# Side-chain changes in a minibinder against an archaeal DUF47 family protein

The target was a DUF47 family protein from unclassified Candidatus Bathyarchaeota.

Target sequence: MSLLPFSLLRRGRNERDEAVSAFLSEVRSNVRLIATSLTRISELKSRFGLYEEELKSQLEITVSELKNLRELLEERKTILNGLDGDSYNAVKVMEAYSIISESEGVSFVDENADRILRAARWCDGNLTKALKNLRESER

Starting minibinder: MSEKEEALQRAIEALAERMGVEPEEIAEEVDSLEEDEKPNKLVDFVFTNPAISPIEDFLDLFDLLMDAFEDN

Backbone model:
Amino acid sequence: MSLLPFSLLRRGRNERDEAVSAFLSEVRSNVRLIATSLTRISELKSRFGLYEEELKSQLEITVSELKNLRELLEERKTILNGLDGDSYNAVKVMEAYSIISESEGVSFVDENADRILRAARWCDGNLTKALKNLRESER
Amino acid sequence: MSEKEEALQRAIEALAERMGVEPEEIAEEVDSLEEDEKPNKLVDFVFTNPAISPIEDFLDLFDLLMDAFEDN
Repeated sequence: MSLLPFSLLRRGRNERDEAVSAFLSEVRSNVRLIATSLTRISELKSRFGLYEEELKSQLEITVSELKNLRELLEERKTILNGLDGDSYNAVKVMEAYSIISESEGVSFVDENADRILRAARWCDGNLTKALKNLRESER
Repeated sequence: MSEKEEALQRAIEALAERMGVEPEEIAEEVDSLEEDEKPNKLVDFVFTNPAISPIEDFLDLFDLLMDAFEDN
């Protein structure tokens, strides 16, 4: 077994940028799913109890989506810890929510839905900007 | 003073209290930045400061910062 895989011997910025770009894209996709679910929760809450079963189901889905995000971030911890600036901070805000949500469950998401949605939208914006910058720098 | 300027001042004061510094020190760090750079710089203070230890305090400070920079 090679101690140094060929991809590690290649020092091209292109391969590192591709790995970072793929990671940021995957995080943004998860964050967008979470934001969609939280928007639905806000809509269901405006109905004053008419949709309690659907609200409960959507809360459970949102907790699962946040857990999936936390798992992704743990699996890709080396890439996450190598991010700089705005991308790092944006992902860390969502990591914080994902950790608490996994521990406290639906009651946390229910009580904090608007706060989490605000953070998700901020994260989406920062990751979108970072992805655009990465593609422009490849030229 | 606008609502956004007041929200920013509140966020700076809350952050300074948790960091154990004067608000002016934080204000000086951000005053030279473009307006679109200020939110992320202030969030960076939250993430890099060991005195902000409970995760809930971090999220509360993030909310204060978003009040300063989010459209109303």

Every structure and effect on binding described here was predicted by computation, not measured.

## 1. V43T

V43T ranked better than the starting design. In the binder's third helix, V43 had rested against target N89 and W122, whereas threonine touched only N89. Binder D63 also lost its salt bridge and backbone hydrogen bond to target R118. Threonine trades a methyl group for a hydroxyl, which may suit the polar N89, but the contacts alone did not explain the gain. This mutant became the working design.

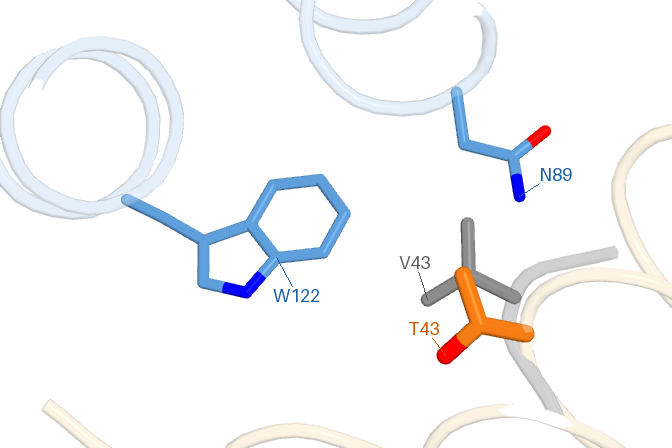
V43T beside target N89 and W122, with the old side chain in gray, the new one in orange and target residues in blue. In every panel, a dashed line is a polar contact in that particular model; some don't hold up in repeat predictions, and the text doesn't count them.

## 2. F62Y, D63P and D67E

Together, F62Y, D63P and D67E were predicted to be strongly deleterious. All three lay in the binder's fourth helix, where F62 had nestled against target V93, A119 and W122, and D63 and D67 had formed salt bridges with target R115 and R118, respectively. The mutant could not be placed reliably on the target. Proline removes a charge and tends to disrupt a helix, making it a plausible culprit, though no change was isolated.

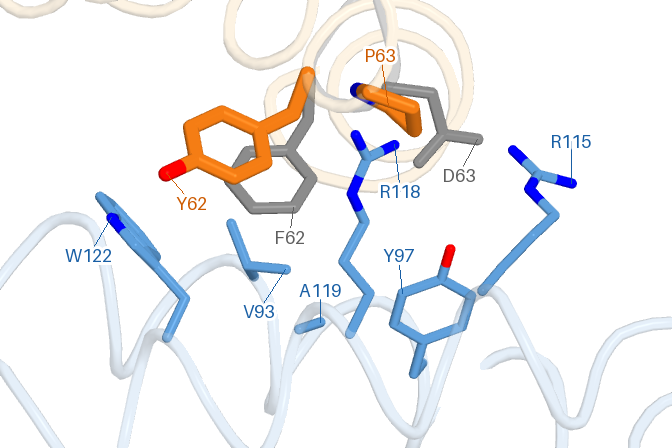
F62Y and D63P, laid onto the earlier design's pose, with target V93, R115, R118, A119 and W122.

## 3. L59N, D63L and D67Y

Predicted binding was much weaker with L59N, D63L and D67Y, and no dependable binding arrangement emerged. Binder L59, also in the fourth helix, had covered target A96 and Y97. The mutant put a polar amide on that greasy patch and removed two acids that had paired with target R115 and R118. Any of these could have been costly.

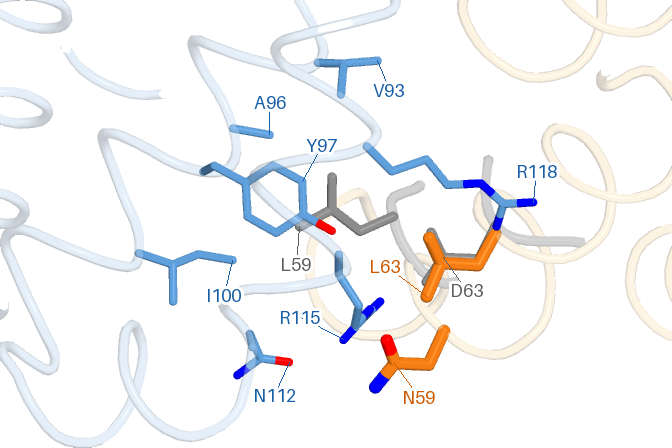
L59N and D63L, laid onto the earlier design's pose, near target A96, Y97, R115 and R118.

## 4. D44H, F62M and M66E

The mutant carrying D44H, F62M and M66E ranked far worse, with its position on the target left uncertain. Binder D44, in the third helix, had hydrogen-bonded to target N89, while F62 and M66 had both leaned on target W122, and M66 on R118 as well. Losing an aromatic ring and introducing a charge beside the tryptophan may have spoiled a shared hydrophobic cluster, but the individual effects could not be separated.

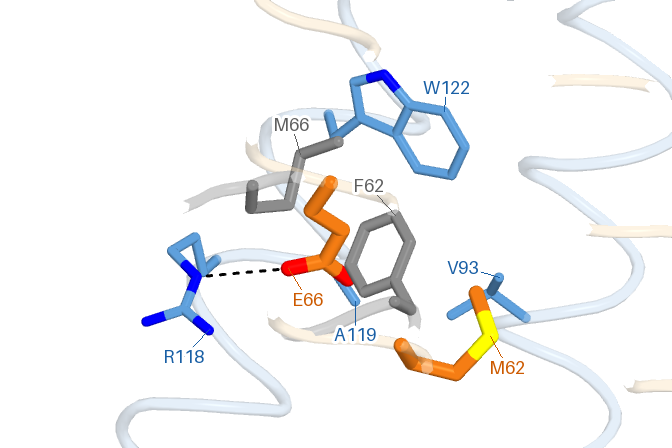
M66E and F62M with target V93, R118, A119 and W122.

## 5. D63Y

On its own, D63Y was predicted to destabilize the complex severely. Binder D63 had formed a salt bridge with target R115, and with tyrosine in its place there was no trustworthy model of the interface. A bulky neutral ring cannot supply that charge pairing. The result suggested that a small acid mattered here, consistent with the mutants containing D63P and D63L.

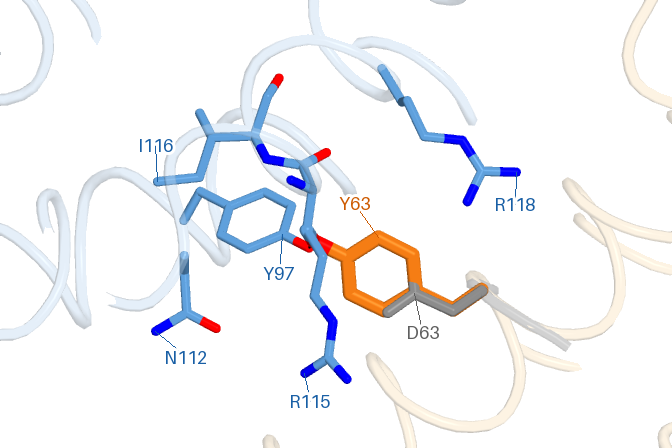
D63Y among target Y97, N112, R115, I116 and R118.

## 6. F62S

F62S was expected to reduce affinity. Where phenylalanine had spanned target V93, A119 and W122, serine only grazed V93 and Y97. The binder shifted: its N40 and T43 met target Y88, and N40 hydrogen-bonded to the backbone of target G85, while F47 left target N89 and I55 left target A96. The new contacts apparently did not make up for removing a large hydrophobic anchor.

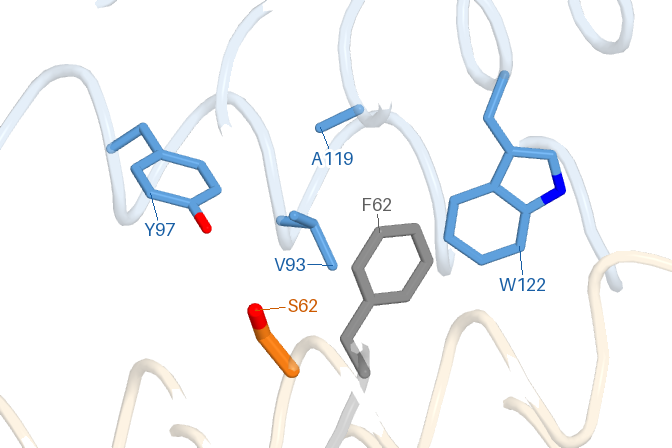
F62S with target V93, Y97, A119 and W122.

## 7. N40K, E56R and D60L

Combining N40K, E56R and D60L gave far weaker predicted binding, without a credible bound structure. Binder N40, in the third helix, had only brushed target D86. In the fourth, E56 had sat near the similarly charged target E104, and D60 had paired with target R115. Positive charges facing D86 and E104 might look attractive, but the mutant also gave up a salt bridge and became much less acidic near an arginine-bearing surface. No single change could be blamed.

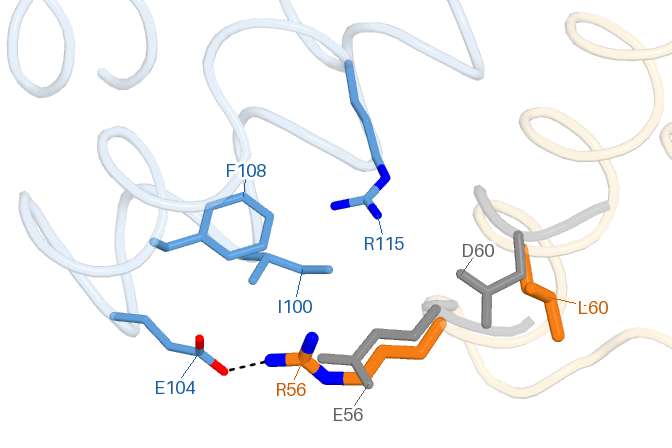
E56R and D60L near target I100, E104, F108 and R115.

## 8. I55V

I55V was predicted to be neutral. In the binder's fourth helix, isoleucine had touched target A96 and I100, and the shorter valine kept only I100. That suggested the reach to A96 contributed little in this setting. The working design retained I55.

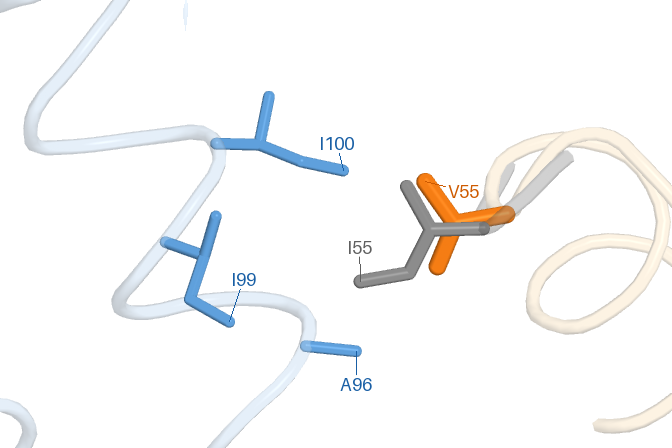
I55V beside target A96, I99 and I100.

## 9. N40I, T43V and F62Y

With N40I, T43V and F62Y, the design ranked much worse and had no well-defined placement. The first two changes put hydrophobic side chains where the binder had faced polar target D86 and N89, with T43V undoing the earlier gain. The third added a hydroxyl to the ring lodged against target V93, A119 and W122, where it may have been hard to accommodate. Both mutants containing F62Y fared badly, but each had other changes too.

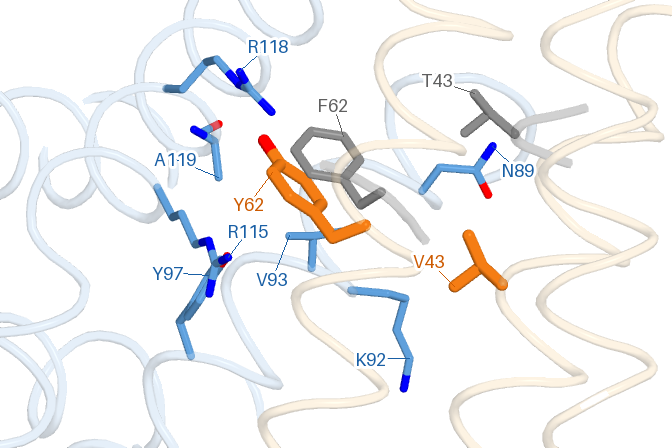
F62Y and T43V with target N89, K92, V93, Y97 and A119.

## 10. F62L

F62L was predicted to be deleterious. Leucine met target Y97 instead of V93, A119 and W122, and the binder moved. As with serine, binder F47 and I55 lost contact with target N89 and A96, respectively. New hydrogen bonds, from binder N40 to the backbone of target L83 and from binder T43 to target N89, did not rescue it. Hydrophobicity alone seemed insufficient at position 62, where the broad, flat ring probably mattered.

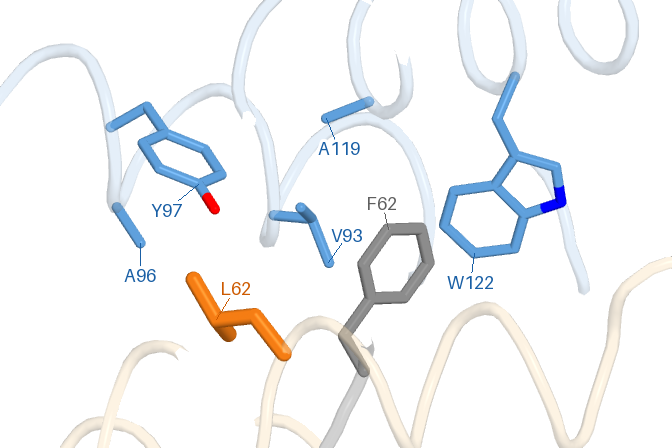
F62L among target V93, A96, Y97, A119 and W122.

## 11. N40Q, I55P and L59I

N40Q, I55P and L59I were together expected to enhance affinity greatly. Binder Q40, like the asparagine before it, made only glancing contact with target D86. P55 kept target A96 and I100 and added I99. I59 gave up target A96 but kept Y97 and reached I100, F108 and R115.

Broader coverage of the hydrophobic surface around target I100 was a likely reason for the gain. Proline is also more easily tolerated near the start of a helix, as here, than in its middle. No change could be credited alone, and all three entered the working design.

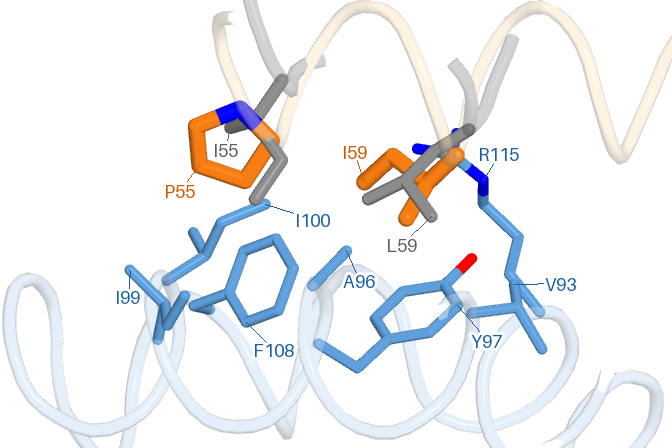
L59I and I55P with target A96, Y97, I99, I100, F108 and R115.

## 12. I59Y

I59Y ranked far below the new working design. Tyrosine still touched target I100, F108 and R115 but lost Y97, and binder E56 came away from target I100. Binder D63 gained a salt bridge to target R118, evidently too little to compensate. The large, rigid ring probably fitted this site less closely than a compact aliphatic side chain.

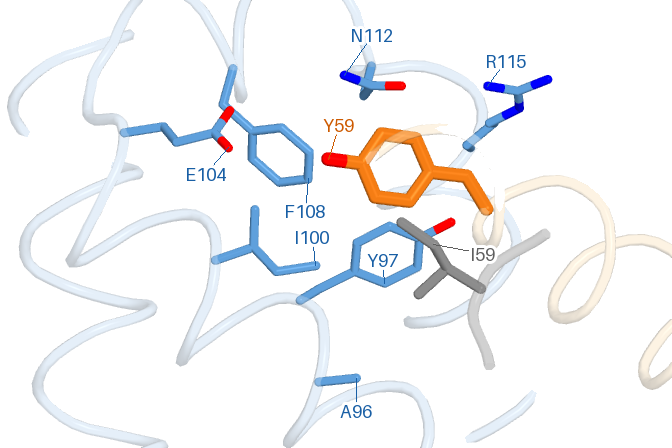
I59Y near target Y97, I100, F108 and R115.

## 13. I59K

Predicted binding was also far weaker with I59K, for which no convincing complex was obtained. Lysine would bring a positive charge into the site isoleucine had filled among target Y97, I100, F108 and R115. Burying that charge next to an arginine was likely unfavorable. Like the tyrosine and asparagine mutants, this pointed to a preference for a branched hydrocarbon at binder position 59.

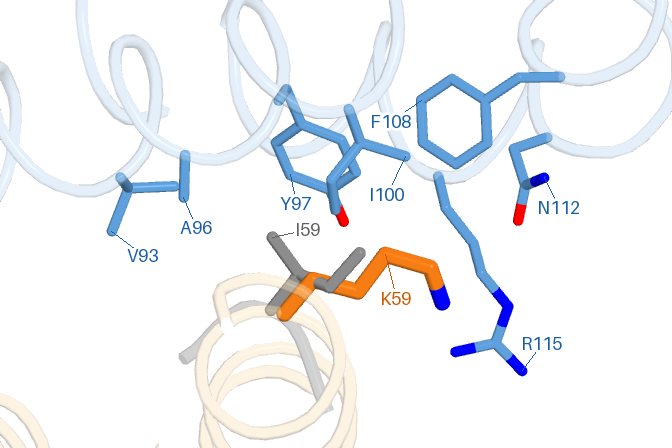
I59K with target A96, Y97, I100, F108 and R115.

## 14. F58R

F58R was predicted to stabilize the complex substantially. In the working design, F58 of the fourth helix had made only marginal contact with target A96. Arginine lay near target K92, another positive charge, so the contacts did not account for the improvement. Replacing an underused hydrophobic ring may have helped the binder itself, but that was conjecture. R58 was carried forward.

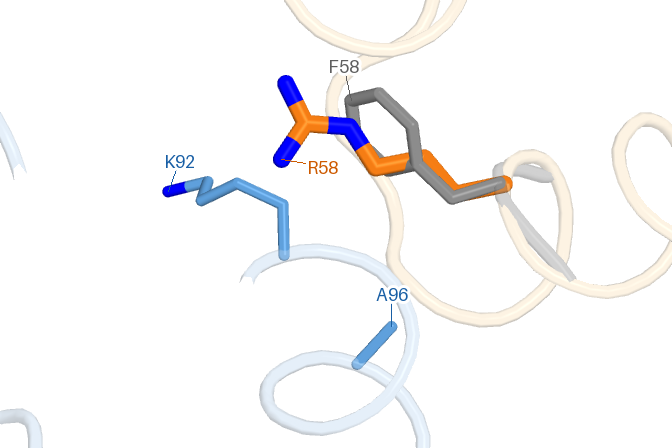
F58R beside target K92 and A96.

## 15. F47T

F47T was expected to reduce affinity sharply. From the binder's third helix, F47 had lain across target N89, K92 and V93. Threonine touched K92, V93 and A96 but lost N89. Elsewhere, binder D63 gained a salt bridge to target R118, and binder D44 moved away from the like-charged target D86. Those seemingly helpful adjustments were outweighed, probably because a small polar side chain covers much less surface than a phenyl ring.

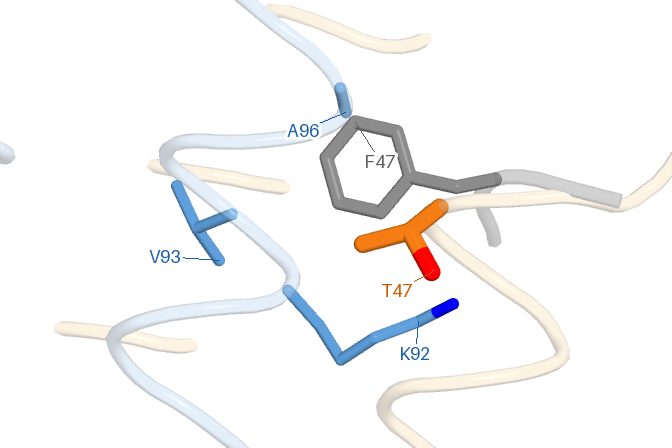
F47T with target K92, V93 and A96, the old binder laid onto the new pose.

## 16. F47L

The more conservative F47L also ranked far worse. Leucine preserved the contacts with target N89 and V93 but missed K92, whose long hydrocarbon stem can lie against an aromatic face. Threonine and leucine had each lost a different part of the original footprint, suggesting that phenylalanine's size and shape were needed to cover it all.

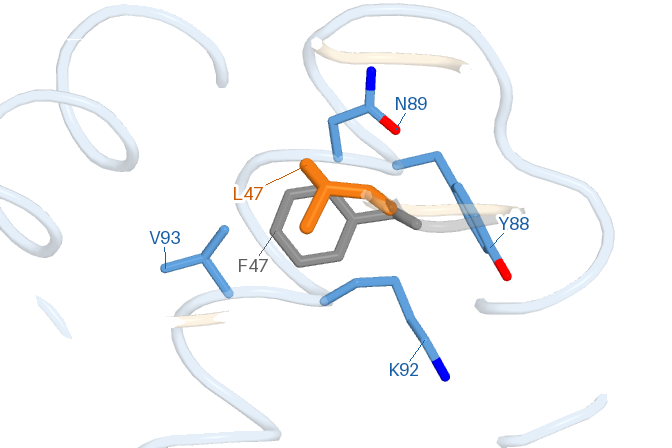
F47L near target Y88, N89, K92 and V93.

## 17. F62N

F62N was predicted to be highly deleterious. Asparagine kept target V93 but reached neither A119 nor W122. Binder Q40 gained contact with target G85, and binder D44 drew away from target D86, without offsetting the loss. Serine, leucine and asparagine had all given up A119 and W122, supporting the inference that F62 anchored the binder there.

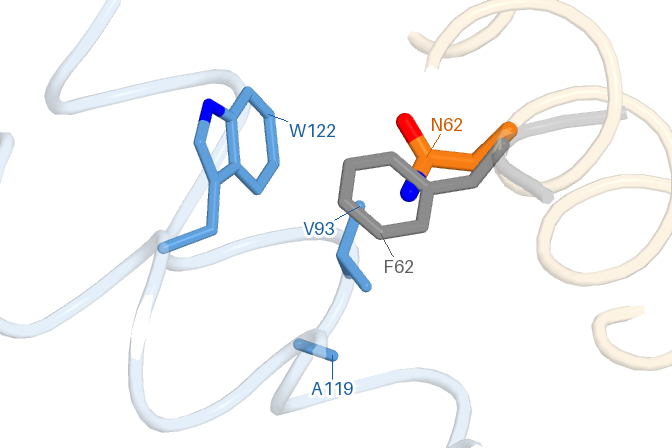
F62N with target V93, A119 and W122.

## 18. D60Y

With D60Y, predicted binding was weaker. Binder D60 had formed a salt bridge with target R115, whereas tyrosine found no consistent partner, and binder I59 lost its contact with R115 too. Binder D63 picked up contact with R115 and hydrogen bonds to target Y97 and the R118 backbone, which may have softened the loss. An acid still seemed the better match, and D60 stayed.

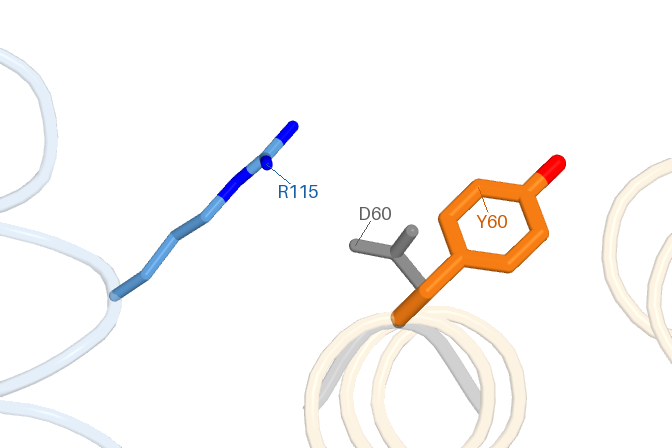
D60Y beside target R115.

## The final design and what the target favors

The best design was the mutant from step 14, carrying N40Q, V43T, I55P, F58R and L59I. It ranked far better than the start, and its interface was predicted with confidence.

Final sequence: MSEKEEALQRAIEALAERMGVEPEEIAEEVDSLEEDEKPQKLTDFVFTNPAISPPEDRIDLFDLLMDAFEDN

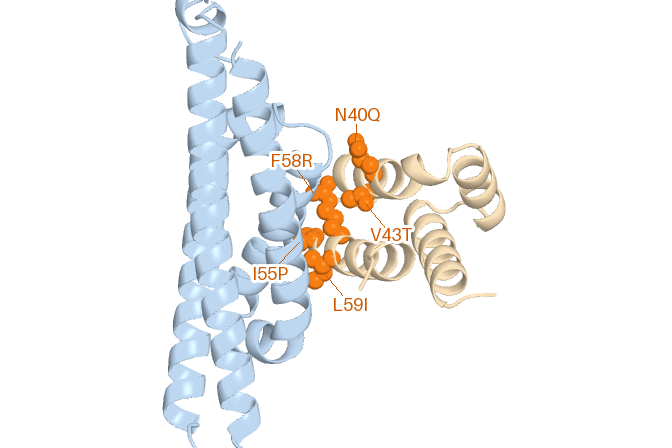
The whole final complex, with the target in pale blue, the binder in pale orange and side chains that differ from the start as orange spheres.

The predictions favored a hydrophobic core built on three binder positions: phenylalanine at 47 across target N89, K92 and V93; phenylalanine at 62 against target V93, A119 and W122; and a compact aliphatic residue at 59, isoleucine in the best design, among target Y97, I100, F108 and R115. Binder P55 and M66 extended this surface over target I100 and W122, although their individual contributions were not isolated.

Beside that core, the predictions favored acids facing the target's arginines. Binder D60 and D63 paired with R115, and replacing either with tyrosine was costly, especially D63. Binder D67 and E70 paired with R118 but were never changed alone. Threonine was preferred to valine at binder position 43, next to target N89, and arginine to phenylalanine at 58, for reasons the contacts left unclear.

The changes to avoid, by these predictions, were smaller or polar replacements for F47 and F62, a bulky ring or positive charge at 59, and loss of the acids facing target R115. New contacts elsewhere did not repay the loss of any of these well-fitted side chains.